# Pairing a Strand and Covering a Helix: A Minibinder for Acetolactate Synthase II

How does a small protein satisfy the backbone hydrogen bonds of a strand while covering greasy side chains that lie beside charged ones? This site on the small subunit of acetolactate synthase II poses that problem. All structures and binding effects described here are predictions, and none is an experimental finding.

Target sequence: MKHSLTIALKNQSIAVERFLRVVRHRGFDLTHFQLNIDDGQYHVTMTVDSDKPIHLLTSQLNKLVDVKAITLQNLQQQAV

Starting binder: HNKNYKGKNKTLTLTRSKDNRIIRIKGTVDGEIILRARYDTKTRILRIYENGKLGKEEKIKPMPDIKPTELAFLKALKRFLKLIQ

The two are predicted to dock like this:
């Protein structure tokens, strides 16, 4: 199952490193990763692929002091 | 490098080839490519091109706490940050 996430991070390279280590340790495969660099924040858009529930990743990411916000980009509306 | 990038859209993007062998990293400012990196997972060679010129070539060592793909991205990020200061 693929999931797309948007994450706001502190604008420090170590914040990106810690972020990526969490993704690795939770066993999610990173298929796409984009970092937008802003004066006040780094903005991450990523796609991960895993058989595991996405909340296992998002709950761990929310524990990082570097993470300011997480938005899941999945469509909530089912086929009509 | 010393160009003024203030206020411009600065992006570093990682993509994978379909067979997962090649990792491509692209650094752009307002859509202009100023950094490209290519990491070959079989040879473990990372090449980083800055403004079209080879700036770094390195064989990535296996490490237990980070995958080579993520390490390649972080190395490209360091170079990109220097270019866009």

Initially, the binder's first strand pairs through Lys10, Leu12 and Leu14 with the backbone of target Ile37, Leu35 and Phe33. Its helix lies against that strand and a target helix bearing Val16, Leu20, Arg21 and Arg24. Every change is made in the binder, and each candidate is compared with the parent sequence, the best design so far.

## Candidate 1

What follows from p.Tyr5Asn in a loop, p.Thr11Ile and p.Arg24Lys in the strands, and p.Asp65Leu in the helix?

Result: The candidate ranks higher and becomes the parent sequence. Ile11 trades threonine's hydrogen bond to target Asn36 for packing, while still touching target Gln34. Leu65 loses a backbone hydrogen bond to target Arg21, and binder Leu81 now meets target Ile37. Binder positions 5 and 24 make no lasting contact. Isoleucine's affinity for strand geometry may contribute, but no change is tested alone.

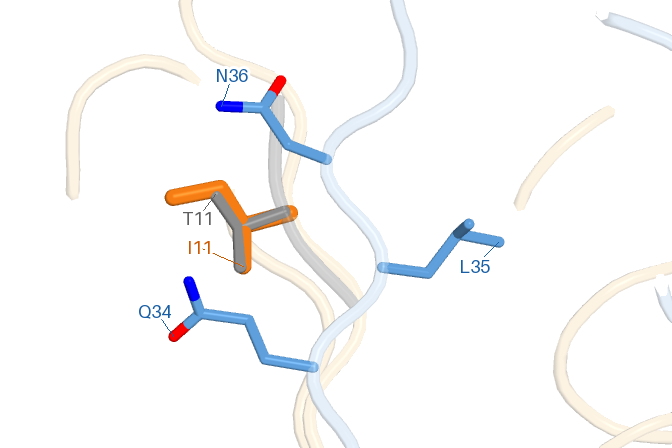
The p.Thr11Ile change, with the old side chain gray, the new one orange, and target Gln34, Leu35 and Asn36 blue. Each close-up shows one of several predicted models, with close polar atoms joined by dashes; the text follows the consensus of the predictions, so the two can differ.

## Candidate 2

Does p.Asn9Ser, in the loop before the first strand, matter?

Result: It is predicted to be tolerated, ranking about level, and the parent sequence stays. The shorter serine loses the hydrogen bond to target Asn36, which suggests that this bond contributes little.

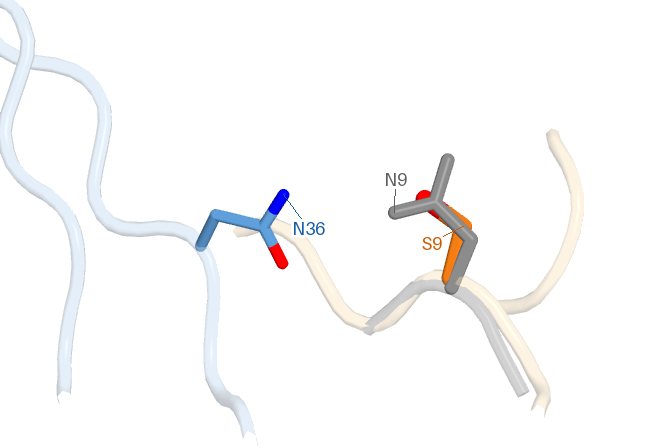
The p.Asn9Ser change beside target Asn36.

## Candidate 3

How do the loop changes p.Lys6Ser and p.Asn9Ile fare with p.Leu77Phe in the helix?

Result: Predicted affinity is lower. Phe77 keeps leucine's contacts with target Ser13, Val16 and Leu35 and adds target Tyr42. Ile9 loses the bond to target Asn36, while position 6 still only grazes target Asp39. Since losing that bond is tolerated in candidate 2, the bulky ring or a greasy loop residue may be responsible.

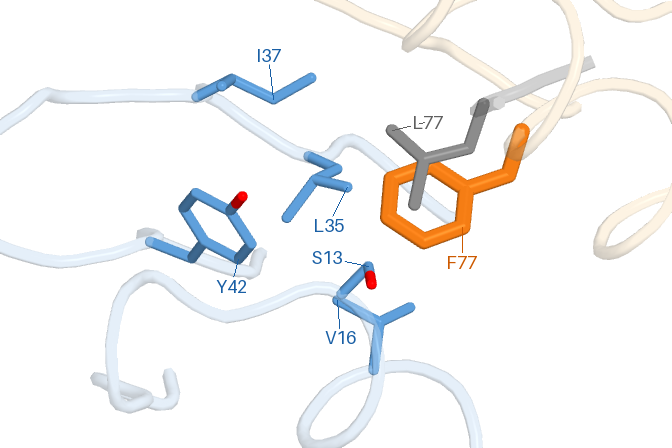
The p.Leu77Phe change among target Ser13, Val16, Leu35 and Tyr42.

## Candidate 4

What if the first strand takes p.Lys10Gln, p.Ile11Tyr and p.Thr13Tyr, and the helix p.Phe73Val?

Result: This set ranks far lower. Gln10 keeps its backbone pairing with target Ile37 but stops packing against it. Tyr11 adds a hydrogen bond to target Asn36, and Tyr13 moves from target His32 to Gln34. Val73 touches target Leu20 instead of Phe33. Losing that aromatic pairing is one plausible cost among several.

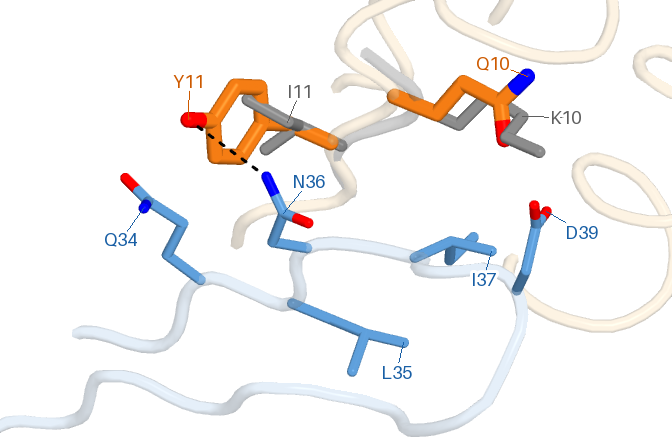
The p.Ile11Tyr and p.Lys10Gln changes beside target Gln34, Asn36 and Ile37.

## Candidate 5

Where do p.Lys10Met and p.Leu14Ile in the strand, with p.Lys67Arg and p.Leu74Met in the helix, leave the design?

Result: They are predicted to impair binding greatly. Strand pairing survives, but Arg67 loses lysine's salt bridge to target Asp29 and sets its positive charge near target Arg24. Met74 and binder Glu70 both lose contact with target Leu20. Repulsion and altered packing may outweigh a new salt bridge from Glu70 to target Arg24.

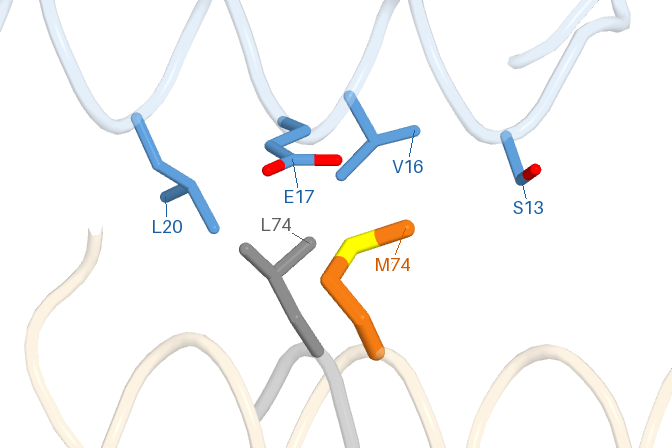
The p.Leu74Met change facing target Ser13, Val16, Glu17 and Leu20.

## Candidate 6

What comes of p.Arg16Met in the strand alongside p.Phe73Ser and p.Phe80Asn in the helix?

Result: Predicted affinity is much lower. The small polar replacements abandon target Phe33 and Ile37, and the binder shifts position. Met16 pairs with the backbone of target Thr31, replacing arginine's bond to target Leu30. Stripping aromatic cover from a hydrophobic surface is the likelier cause.

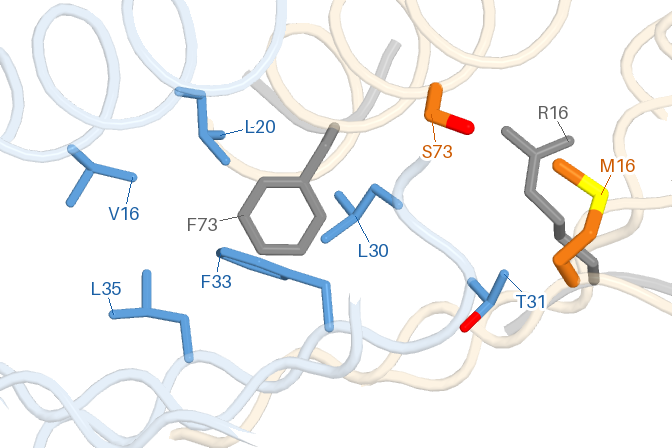
The p.Arg16Met and p.Phe73Ser changes with target Leu30, Thr31 and Phe33.

## Candidate 7

How does the binder respond to p.Leu12Pro in the strand plus p.Ile66Met and p.Leu77Arg in the helix?

Result: The combination is predicted to be severely damaging. No reliable complex emerges, so explanations rest on chemistry. Proline lacks an amide hydrogen where Leu12 pairs with target Leu35, and arginine brings charge where Leu77 covers target Val16 and Leu35.

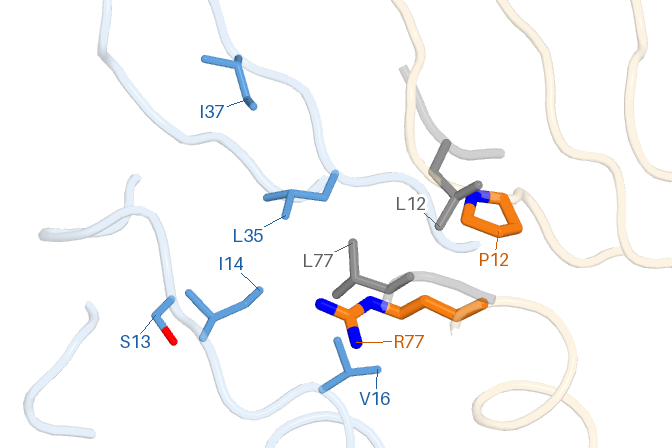
The p.Leu77Arg and p.Leu12Pro changes with target Val16, Leu35 and Ile37.

## Candidate 8

What about three neighbouring strand changes, p.Leu14Glu, p.Thr15Ser and p.Arg16Leu?

Result: Together they are expected to hurt badly. Glu14 retains backbone pairing with target Phe33 and gains a salt bridge to target Arg24. Neither Ser15 nor Leu16 holds a contact, so the bond to target Leu30 disappears. A loosened strand end, or a carboxylate beside a nonpolar ring, could explain the drop.

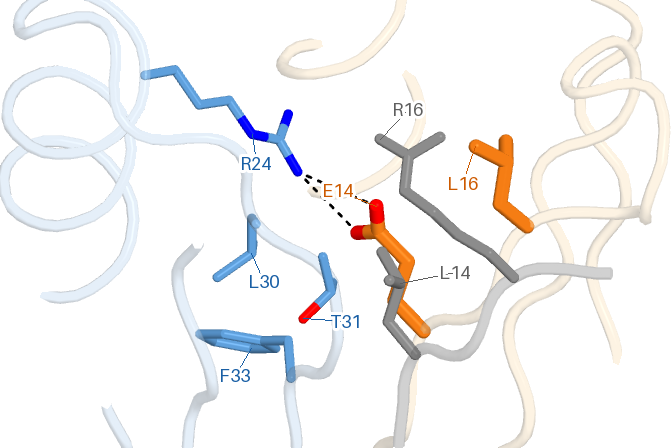
The p.Leu14Glu and p.Arg16Leu changes near target Arg24, Leu30 and Phe33.

## Candidate 9

What does p.Ile66Ser do near the start of the helix?

Result: It is predicted to improve binding and enters the parent sequence. Both side chains only brush the target, so the effect is probably indirect. Binder Leu65 now packs against target Arg24, and binder Glu70 forms a salt bridge with it. These gains apparently offset binder Lys67 leaving target Asp29 and bringing like charge near that arginine.

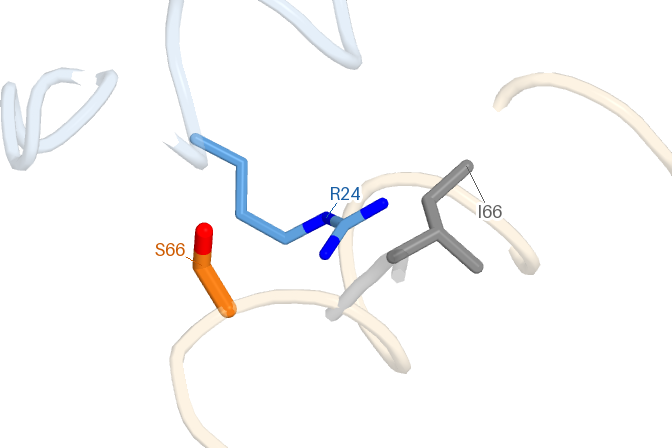
The p.Ile66Ser change near target Arg24, with the old binder laid onto the new pose.

## Candidate 10

And p.Leu81Gly, toward the other end of the helix?

Result: Predicted affinity is essentially unchanged, and the parent sequence keeps leucine. Glycine gives up packing against target Ile37, perhaps cheaply because binder Lys10, Phe80 and Ile84 also cover it.

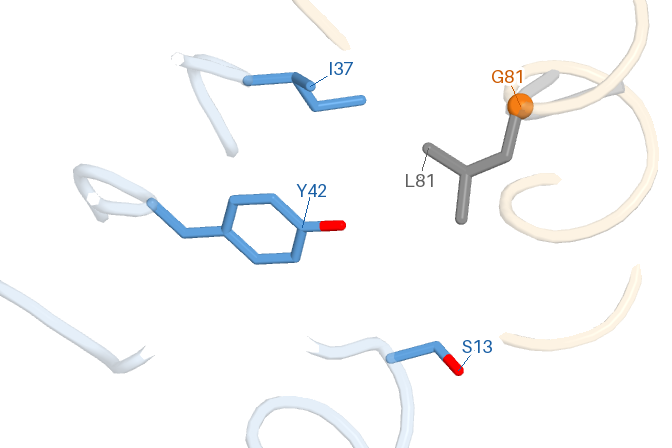
The p.Leu81Gly change near target Ser13, Ile37 and Tyr42.

## Candidate 11

How does p.Leu74Gln, in the middle of the helix, compare?

Result: It ranks far lower. Leucine rests against target Val16, Glu17 and Leu20, whereas glutamine merely skims target Glu17, Arg21 and Arg24. Binder Leu77 also loses target Leu35. This change stands alone, so the loss belongs to it: a polar amide seems a poor substitute for leucine on this largely hydrophobic patch.

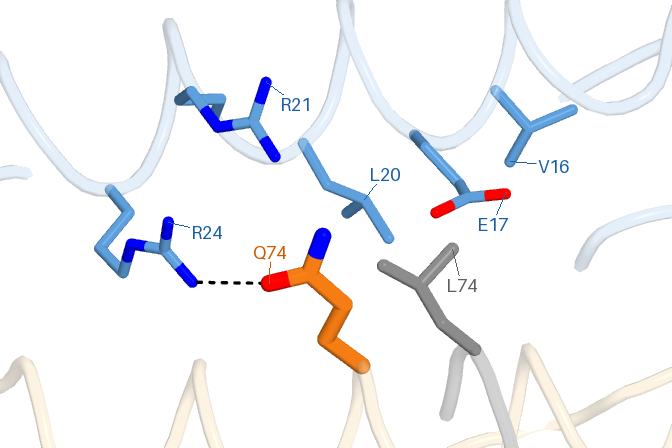
The p.Leu74Gln change facing target Val16, Glu17, Leu20 and Arg21.

## Candidate 12

What happens when the helix carries p.Ser66Trp, p.Lys67Tyr, p.Glu70Arg and p.Leu74His?

Result: A large loss of affinity is predicted. Trp66 packs against target Arg24, but the other new side chains make only glancing contacts. Arg70 forfeits the salt bridge to that arginine, and His74 leaves target Val16 and Leu20. Charge reversal and lost hydrophobic packing may both contribute.

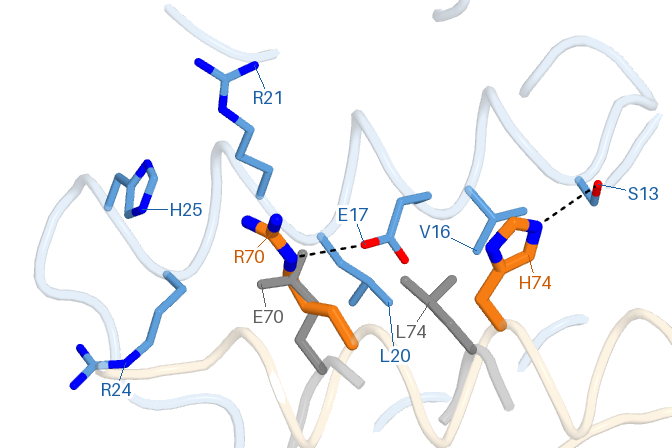
The p.Glu70Arg and p.Leu74His changes opposite target Glu17, Leu20, Arg24 and His25.

## Candidate 13

What do p.Leu14Glu and p.Arg16Pro in the strand yield with p.Leu77Asp and p.Ile84Pro in the helix?

Result: This candidate ranks much lower. Its placement on the target is too uncertain to assign contacts. Prolines can disrupt both strand and helix, and burying Asp77 against target Val16 and Leu35 would mean stripping water from a charge.

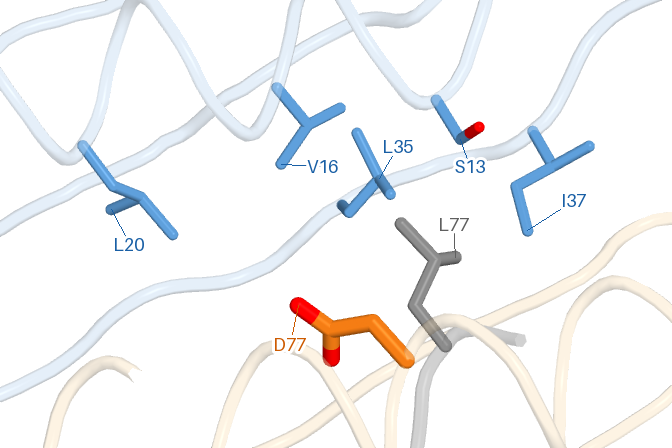
The p.Leu77Asp change near target Val16, Leu20 and Leu35, with the variant laid onto the earlier design's pose.

## Candidate 14

What if p.Ile11Thr, p.Leu65Asp and p.Ser66Ile restore three starting residues?

Result: The reversal is predicted to be strongly damaging. Thr11 regains its hydrogen bond to target Asn36, and Asp65 forms a salt bridge with target Arg21. However, their packing against target Asn36 and Arg24 goes, as does binder Glu70's salt bridge. New polar contacts apparently need not repay what they displace.

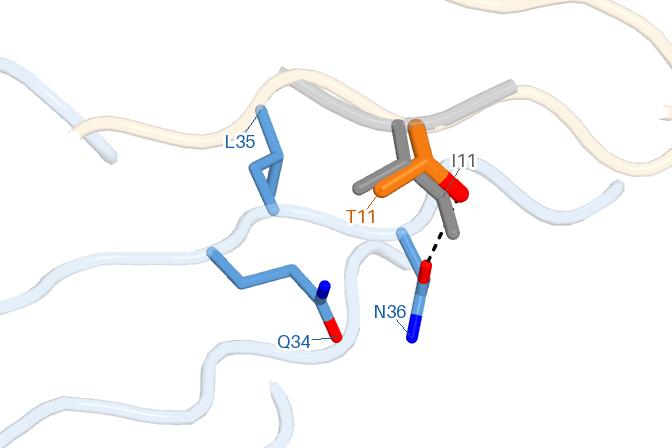
The p.Ile11Thr change beside target Gln34, Leu35 and Asn36.

## Candidate 15

Which way do p.Lys10Ala in the strand and p.Glu70Gln and p.Leu74Gly in the helix move the design?

Result: They are expected to hurt. Ala10 preserves the contacts with target Ile37, but Gly74 has no side chain to cover target Val16 and Leu20. Gln70 swaps its salt bridge for hydrogen bonds to the backbone of target Arg24 and Phe28, which might help explain a milder decline than in candidate 11.

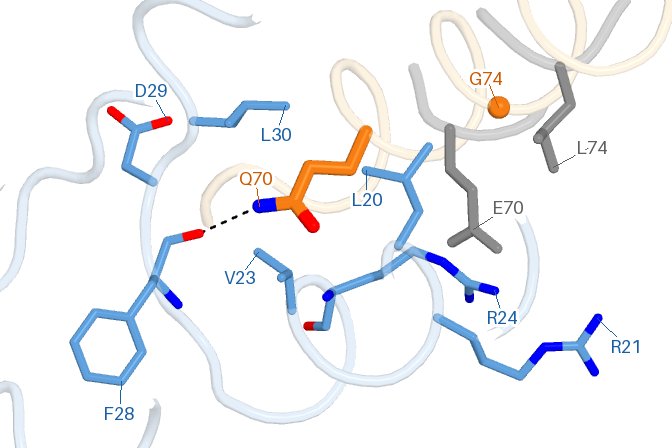
The p.Glu70Gln and p.Leu74Gly changes near target Leu20, Arg24, Phe28 and Leu30.

## Candidate 16

How do p.Arg16Met in the first strand, p.Arg36Glu in the third and p.Pro68Val in the helix combine?

Result: They are predicted to be advantageous, and all join the parent sequence. Met16 replaces the bond to target Leu30 with backbone pairing and packing at target Thr31, plausibly extending the shared sheet. Binder Phe73 gains target Leu20 and Leu35. Binder positions 36 and 68 remain out of steady contact, though removing proline may settle the helix. Met16 also appears in candidate 6, so it guarantees no gain.

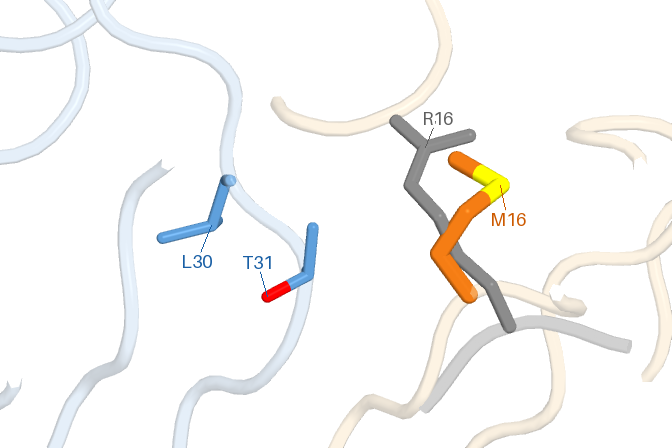
The p.Arg16Met change beside target Leu30 and Thr31.

## Candidate 17

What is the effect of p.Asn9Arg in the loop with p.Leu77Ile and p.Phe80Thr in the helix?

Result: The candidate ranks lower. Ile77 retains target Val16 and Leu35, but Arg9 loses the hydrogen bond to target Asn36. Thr80 scarcely reaches target Ile37, and binder Ile84 loses it too. Thinner cover there may be costly, as may placing two beta-branched residues in a helix.

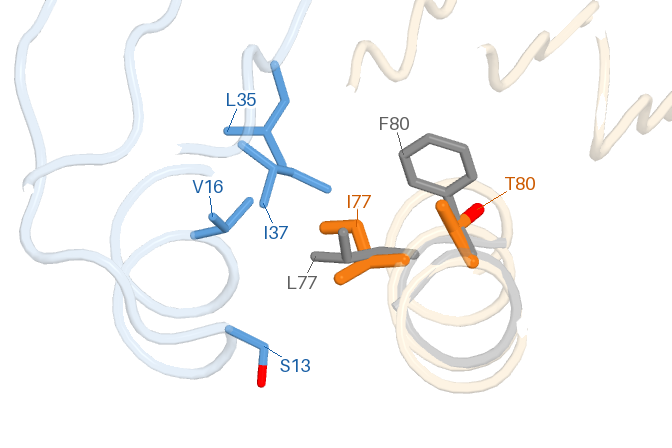
The p.Leu77Ile and p.Phe80Thr changes facing target Val16, Leu35 and Ile37.

## What this target wants

Candidate 16 is the best design overall, ranking far higher than the start, with a confidently predicted interface. It carries p.Tyr5Asn, p.Thr11Ile, p.Arg16Met, p.Arg24Lys, p.Arg36Glu, p.Asp65Leu, p.Ile66Ser and p.Pro68Val.

Final binder: HNKNNKGKNKILTLTMSKDNRIIKIKGTVDGEIILEARYDTKTRILRIYENGKLGKEEKIKPMPLSKVTELAFLKALKRFLKLIQ

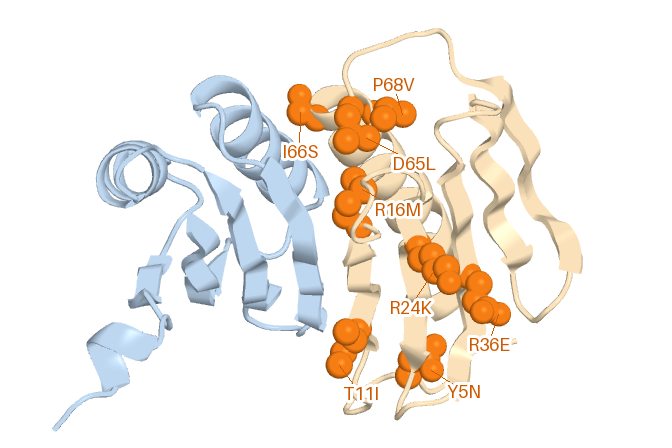
The final complex, with the target pale blue, the binder pale orange and side chains that differ from the start as orange spheres.

The predictions favor a strand whose backbone at binder positions 10, 12, 14 and 16 pairs with target Ile37, Leu35, Phe33 and Thr31. Nonpolar Ile11 and Met16 add packing along it, although neither is tested alone.

On the binder's helix, they favor a hydrophobic face: aromatic Phe73 against target Phe33, Leu74 and Leu77 across target Val16, Leu20 and Leu35, and Phe80 and Ile84 over target Ile37. The evidence is most direct for Leu74. Near target Arg24, they favor a small serine at binder position 66 and a glutamate at 70 for the salt bridge. Binder positions 9 and 81 tolerate the smaller residues tried singly.

The predictions argue against polar or charged replacements on the hydrophobic face, proline in the pairing strand, and charge reversal at position 70, though most of these warnings come from combined changes. An added hydrogen bond or salt bridge is best judged together with the packing it displaces.